A minibinder against a bacterial HxlR-type helix-turn-helix protein

The starting design was a helical minibinder of 92 residues, set against a bacterial HTH hxlR-type domain-containing protein with its second helix at the centre of the interface. All structures and effects on binding described here were computed rather than measured.

Target sequence: MTTARRGDLFDPQCPTRQLLDRVGTKWTSMAIKVLADAAPEEVRFGELRRRMPGISQKMLSVTLQSLVRDGLVARRVEPTVPPAVHYRLTDLGHSLDGPLAALRTWAETHMATIEHNNLTYAQD

Starting design: SNITKEEYEEYKKFVKPSIKELIKKAKKYAAEKLSEEERKEILNDLLDKAYEVVYYEPPVTGPLYEVYLSRPEPENLEDFIDLMKYLQKRLN

The predicted pose of the binder on its target:
């Protein structure tokens, strides 16, 4: 078992900051959730886009490229004409679903309060 | 990293018939009497399939990926056909 990297949040190189830089977008959390919900079935690009309302084709592409590059998502090409491209979470990607779900739950509970505070501040 | 010449020829061998198939499907649906909603649904499906064609063979995207993304997204089947024909020319 590999020892986890530890860091100080005030150090720009700490693992927590690096993770947030990579996966701190709403689209990352949504993509991971869609893929986690579908597991063990793989998901086509078009189905991912349909399950993520509001995402553009370009933004989904960028999101998936990042997740594949980081080893959180695996991409498989079915060599038909035209090709079918399938996505799934890797084991590492699955391990991130829990932490992201916790963050999502926190947001669902508290974002109304944050929005209220923001609007009250801006009215000054 | 750059795609090798051999990898690019394999990509073209796979991509050329894929683009032909998308053009054929788009022309078929363009000739049908379909509602605007039906046309939009078909267009979105074809766009997603076109994306799969141009993004073939990661981690290296071929020259079609950047060209495809740099062009305005087609708003109808006729513009989609024109875009696919443009991509065909880029493979020659």
């Amino acid at each position: 078992m590999t020892t986890a990297r530890r860091g100080d949040l005030f150090d720009p190189q700490c693992p927590t900051r690096q993770l947030l830089d990579r996966v701190g977008t709403k689209w990352t959390s949504m993509a991971i959730k869609v893929l986690a919900d579908a597991a063990p079935e793989e998901v086509r690009f078009g189905e991912l886009r349909r399950r993520m309302p509001g995402i553009s084709q370009k933004m989904l592409s960028v999101t998936l490229q990042s997740l594949v590059r980081d080893g959180l998502v695996a991409r498989r090409v079915e060599p038909t004409v035209p090709p079918a491209v399938h996505y799934r979470l890797t084991d590492l990607g699955h391990s991130l679903d829990g932490p992201l779900a916790a963050l999502r739950t926190w947001a669902e509970t508290h974002m109304a309060t944050i929005e209220h505070n923001n609007l009250t501040y801006a009215q000054d | 990293s750059n795609i090798t010449k051999e990898e690019y020829e394999e990509y073209k061998k796979f991509v050329k018939p894929s683009i032909k198939e998308l053009i054929k499907k788009a022309k078929k649906y363009a000739a049908e009497k379909l509602s605007e909603e039906e046309r939009k649904e078909i267009l979105n499906d074809l766009l997603d399939k076109a994306y799969e064609v141009v993004y073939y063979e990661p981690p290296v995207t071929g020259p079609l990926y950047e060209v495809y993304l740099s062009r305005p997204e087609p708003e109808n089947l006729e513009d989609f056909i024109d875009l696919m024909k443009y991509l065909q020319k880029r493979l020659n």

On that central helix, Asp48 and Glu52 formed salt bridges with the target's Arg49 and Arg44, respectively, while Tyr51 lay against target Phe45, Gln57 and Ser61. The binder's first helix rested on a proline-rich target loop, Pro79 to Pro83, and its third made hydrogen bonds to a target helix. Each later design was made from, and compared with, the best one so far, called the incumbent.

With glutamate 52 changed to lysine, the binder was predicted to perform worse than the starting design. The glutamate had paired with target Arg44 and hydrogen-bonded to the backbone of Val85. No reliable binding pose emerged for the lysine form, plausibly because two positive charges would meet.

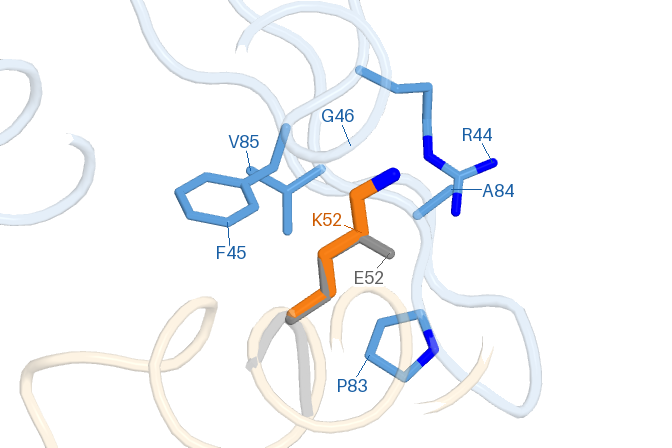
Glutamate 52 to lysine, laid onto the earlier pose, with the old side chain gray, the new one orange, and target residues including Arg44 and Val85 blue. These views use one predicted model apiece and draw its polar contacts as dashes; some don't hold up in repeat predictions, and the text doesn't count them.

Substituting glutamate 52 to tyrosine loosened the predicted grip on the target. This design also lacked a dependable pose, suggesting that a neutral ring could not stand in for the carboxylate. The starting design remained the incumbent.

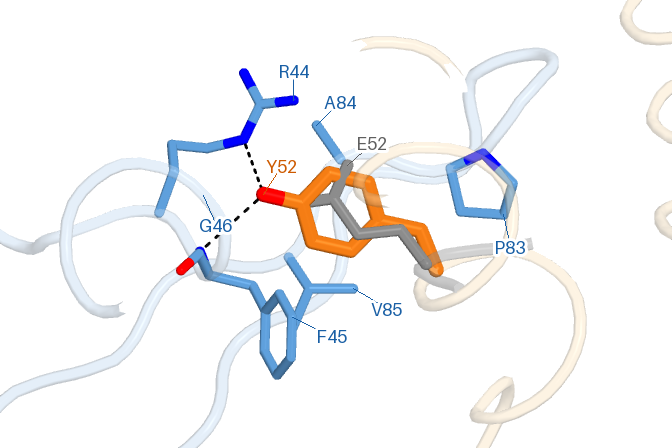
Glutamate 52 to tyrosine, with target Arg44, Phe45 and Val85.

Together, phenylalanine 14 to isoleucine and proline 17 to glutamate made for a far better predicted binder. Ile14 kept the contact with target Pro83 but gave up Pro79, and Glu17 lay against Val81 as the proline had. Elsewhere, binder Leu69 engaged target Lys58 and Glu52 settled against Arg44, while binder Tyr55 and Pro58 ceased to pack against Arg75. Removing a proline may have steadied the first helix, but neither substitution was tested alone. Both were carried forward.

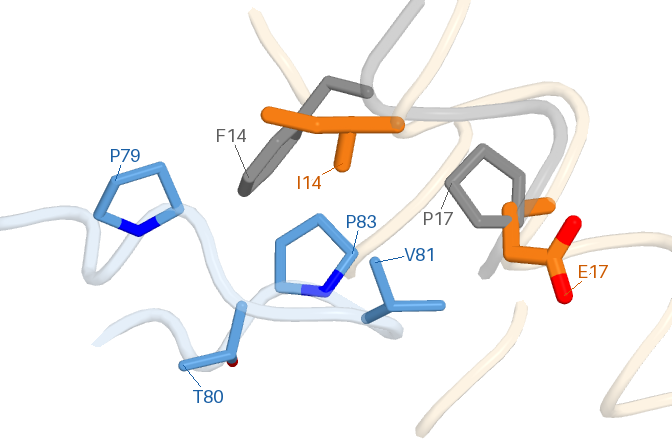
Phenylalanine 14 to isoleucine and proline 17 to glutamate, with target Pro79, Val81 and Pro83.

Leucine 47 to isoleucine, with tyrosine 51 to phenylalanine, was predicted to make the binder stick less tightly. Position 47 traded packing against target Gln57 for a backbone hydrogen bond. The ring at 51 kept target Phe45, Gln57 and Ser61 but lost Lys58. Reduced packing at either position could have been responsible, and the pair was dropped.

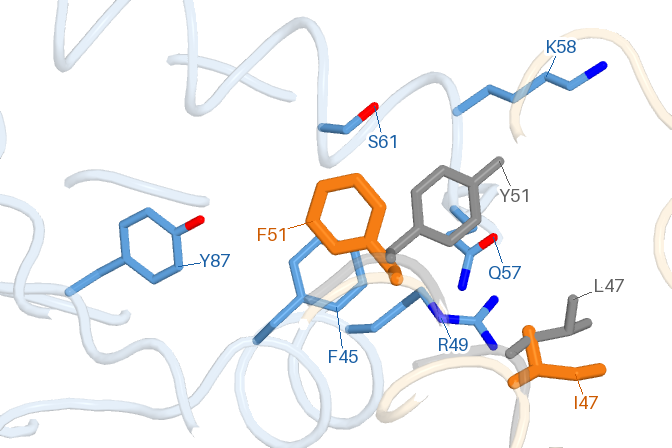
Leucine 47 to isoleucine and tyrosine 51 to phenylalanine, with target Phe45, Gln57, Lys58 and Ser61.

In terms of modelled binding, glutamate 52 to isoleucine made the design far inferior to the incumbent. Isoleucine touched target Pro83 and Val85, but the salt bridge to Arg44 and the hydrogen bond to the Val85 backbone were gone. Nonpolar contact apparently could not repay that loss.

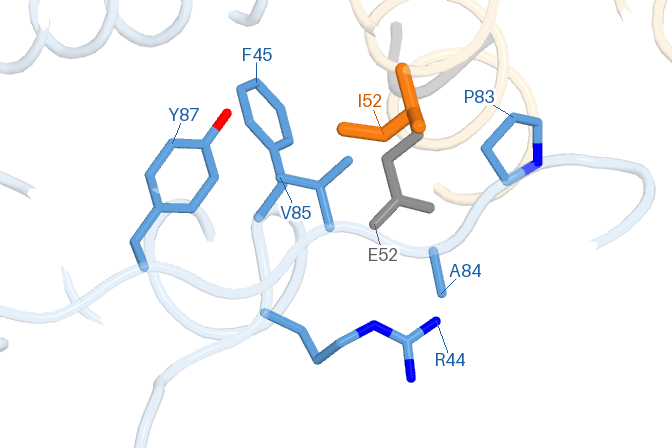
Glutamate 52 to isoleucine, with target Arg44, Pro83 and Val85.

What tyrosine 51 to glutamate and glutamate 52 to lysine produced was much weaker predicted binding. The design could not be placed on the target with confidence. It had lost both the ring against target Phe45 and the acid facing Arg44, and both losses may have contributed.

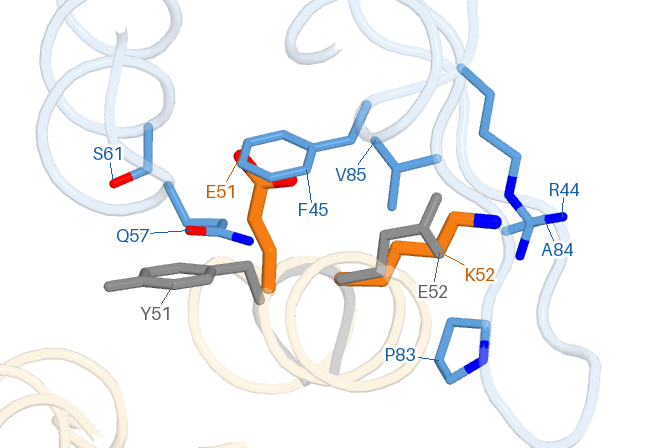
Tyrosine 51 to glutamate and glutamate 52 to lysine, laid onto the earlier pose, with target Arg44, Phe45 and Gln57.

The tyrosine 51 to aspartate form was predicted to perform far worse than the incumbent. No trustworthy pose was found, even with Glu52 intact. A short, charged side chain probably could not cover the target surface that the ring had spanned between Phe45 and Ser61.

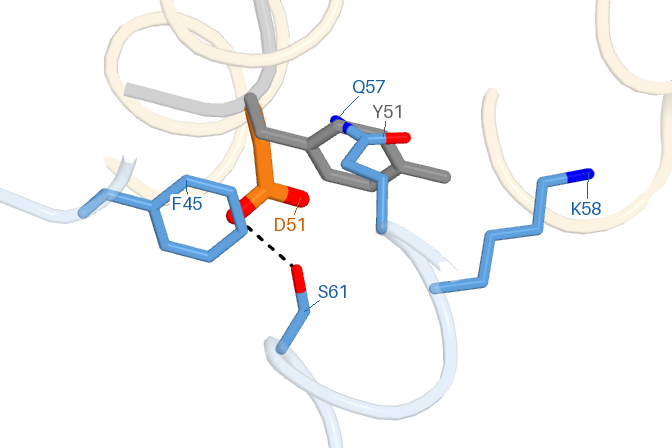
Tyrosine 51 to aspartate, with target Phe45, Gln57, Lys58 and Ser61.

Grafting serine 18 to tyrosine and aspartate 48 to leucine onto the incumbent greatly loosened its computed grip. Ser18 had sat against target Pro82, while Asp48 had bridged to Arg49 and Arg50 and hydrogen-bonded to Gln57. The new pose was uncertain, and lost charge pairing, crowding at the loop, or both could have been the cause.

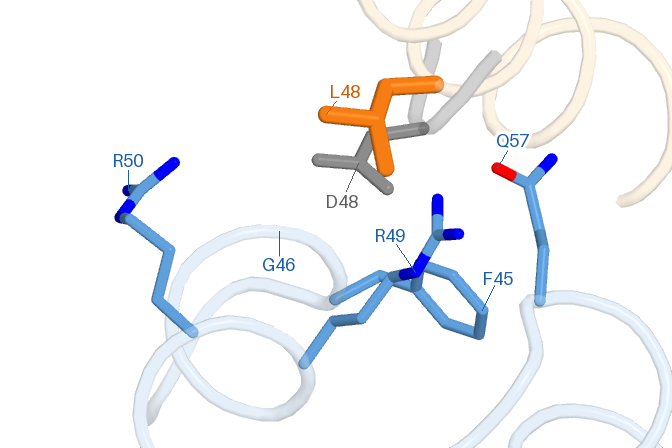
Aspartate 48 to leucine, with target Arg49, Arg50 and Gln57.

Glutamate 52 to aspartate made for a worse predicted binder. The shorter acid kept the bonds to target Arg44 and Val85 but no longer packed against Arg44 or Phe45. Binder Asp48 also lost its Phe45 contact and its salt bridge to Arg49. Reach therefore seemed to matter as well as charge.

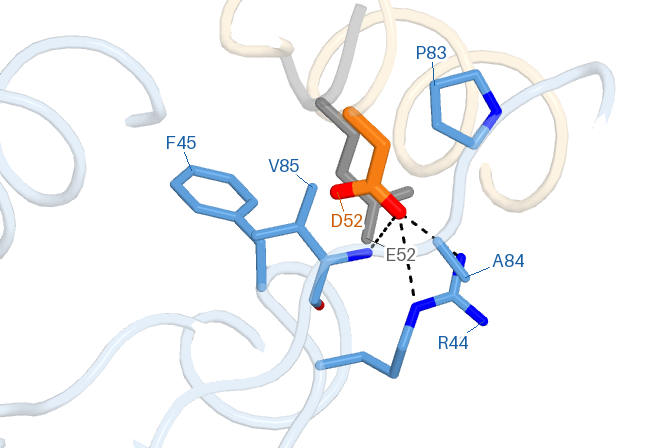
Glutamate 52 to aspartate, with target Arg44, Phe45 and Val85.

Tyrosine 56 to phenylalanine was predicted to make the binder stick more tightly. The ring still lay on target Val77 and Pro83, a backbone hydrogen bond to Arg75 appeared, and binder Ile14 reached Val81. Shedding the hydroxyl may have suited this nonpolar patch, at least in this sequence. The design became the incumbent.

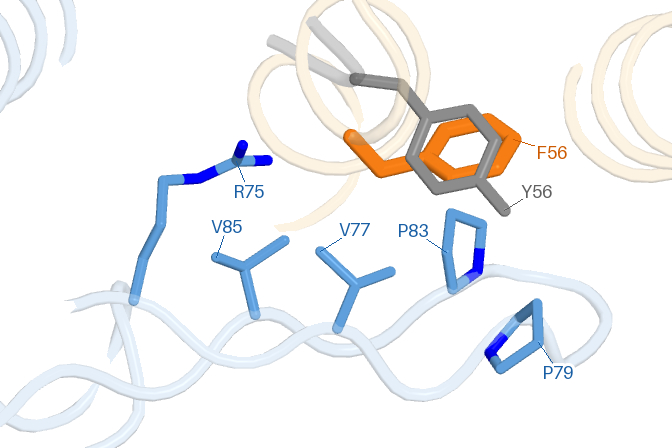
Tyrosine 56 to phenylalanine, with target Arg75, Val77 and Pro83.

In expected binding, asparagine 44 to glutamine left the design on a par with the incumbent. Glutamine stayed against target Arg49 but lost the hydrogen bonds to Gln57, which bonded to binder Leu47 and Tyr68 instead. These and other shifts may have cancelled out, and Asn44 was retained.

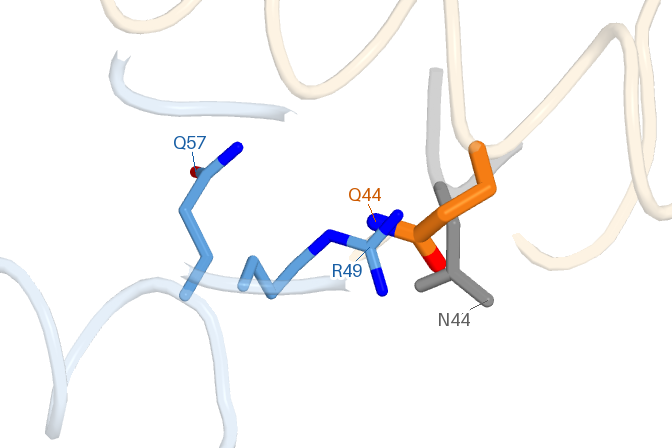
Asparagine 44 to glutamine, with target Arg49 and Gln57.

Glutamate 52 to tryptophan produced far weaker computed binding. No convincing pose remained, presumably because the bulky indole could neither pair with target Arg44 nor replace the carboxylate at the Val85 backbone.

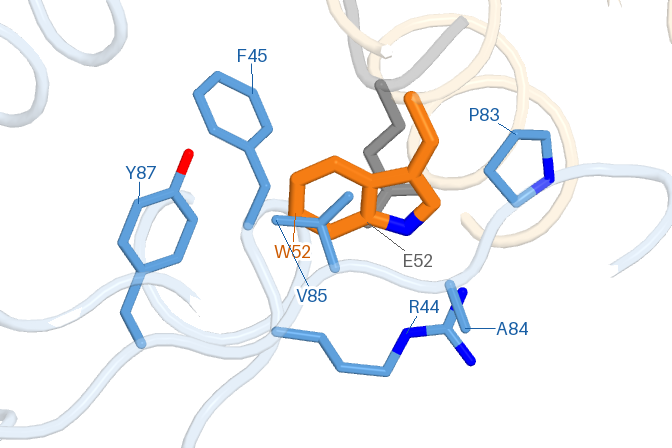
Glutamate 52 to tryptophan, with target Arg44, Val85 and Tyr87.

The design combining lysine 49 to isoleucine with glutamate 52 to tryptophan was predicted to perform far worse than the incumbent. Lys49 had only grazed target Pro82, and replacing it did not restore a reliable pose. The tryptophan alone had already sufficed for a large loss.

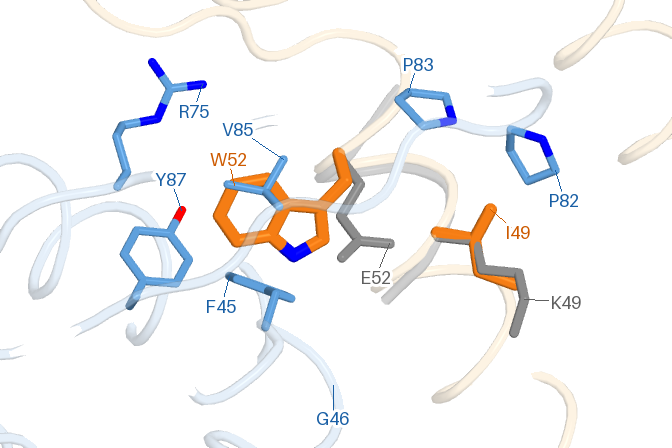
Lysine 49 to isoleucine and glutamate 52 to tryptophan, laid onto the earlier pose, with target Phe45, Pro82 and Val85.

Changing tyrosine 68 to methionine improved the incumbent's predicted grip. Both side chains merely brushed target Lys58, so the contacts did not explain the gain. Met68 was carried forward.

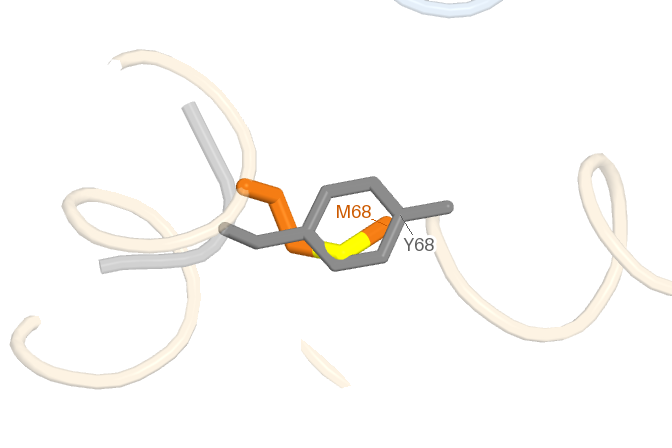
Tyrosine 68 to methionine, with no target residue close enough to be drawn.

Glutamate 21 to valine with tyrosine 65 to arginine made for essentially unchanged predicted binding. Val21 rested on target Pro82, which the glutamate had scarcely reached. Arg65 preserved hydrogen bonding to target Ser61 and Gln65, exchanging packing on Ser61 for a bond to its backbone. The similar polar contacts may explain the tie, and the incumbent stayed.

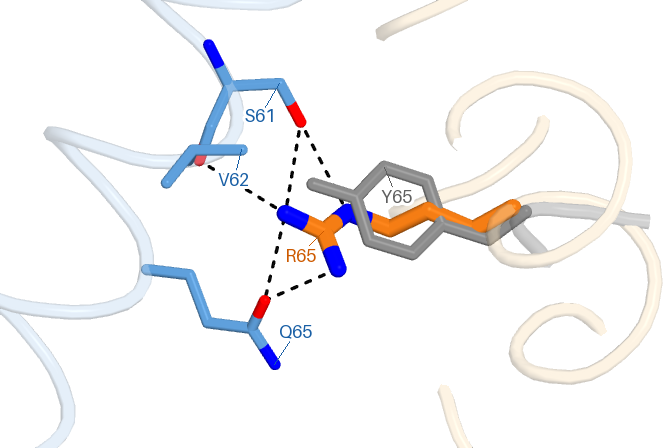
Tyrosine 65 to arginine, with target Ser61, Val62 and Gln65.

Phenylalanine 56 to tyrosine, a reversal, was predicted to leave the binder sticking about as before. Tyrosine kept the backbone hydrogen bond to target Arg75 and the contacts with Val77 and Pro83, and added Pro79. The patch thus seemed able to accept a hydroxyl, and phenylalanine's earlier advantage did not recur with Met68 present. Phe56 was retained.

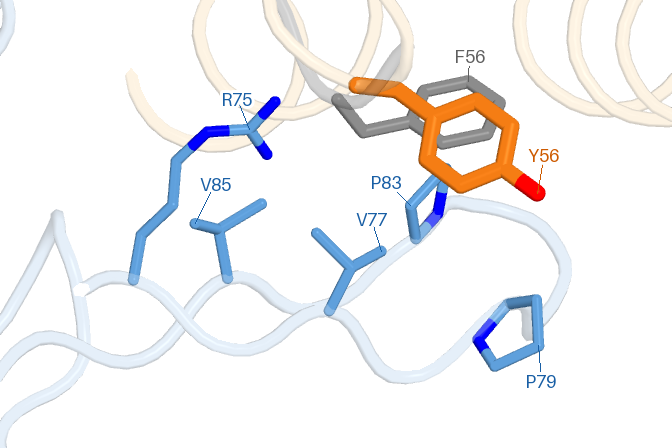
Phenylalanine 56 to tyrosine, with target Arg75, Val77, Pro79 and Pro83.

The best design overall combined phenylalanine 14 to isoleucine, proline 17 to glutamate, tyrosine 56 to phenylalanine and tyrosine 68 to methionine. It had a confidently modelled interface and was predicted to bind far better than the start.

Final design: SNITKEEYEEYKKIVKESIKELIKKAKKYAAEKLSEEERKEILNDLLDKAYEVVYFEPPVTGPLYEVMLSRPEPENLEDFIDLMKYLQKRLN

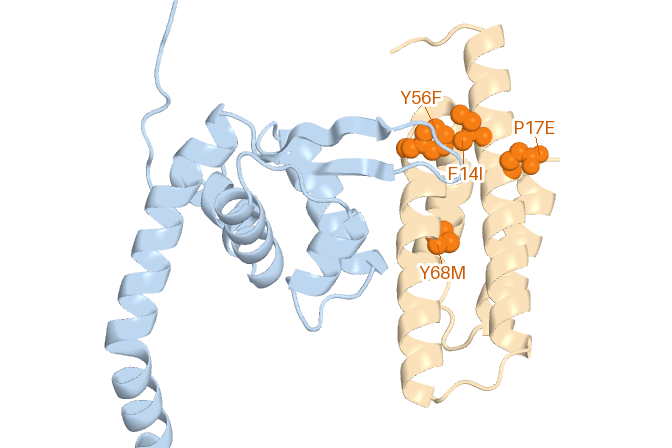
The final complex, with the target pale blue, the binder pale orange, and side chains that differ from the start as orange spheres.

The predictions favored a central binder helix presenting acids on either side of an aromatic ring. Glutamate at 52, reaching target Arg44 and the Val85 backbone, outperformed the shorter acid and every basic, aliphatic or aromatic replacement tried. Tyrosine was favored at 51, against target Phae45 and Gln57. Aspartate at 48 complemented target Arg49 and Arg50, although it was never varied alone.

Around this core, the predictions favored Ile14 and Glu17 together beside the target's proline-rich loop, and methionine at 68 for reasons that remained unclear. Phenylalanine at 56 matched or bettered tyrosine, and both hydrogen-bond donors tried at 65 appeared acceptable. The changes to avoid were replacing Glu52, putting an acid at 51, and two paired substitutions: Ile47 with Phe51, and Tyr18 with Leu48.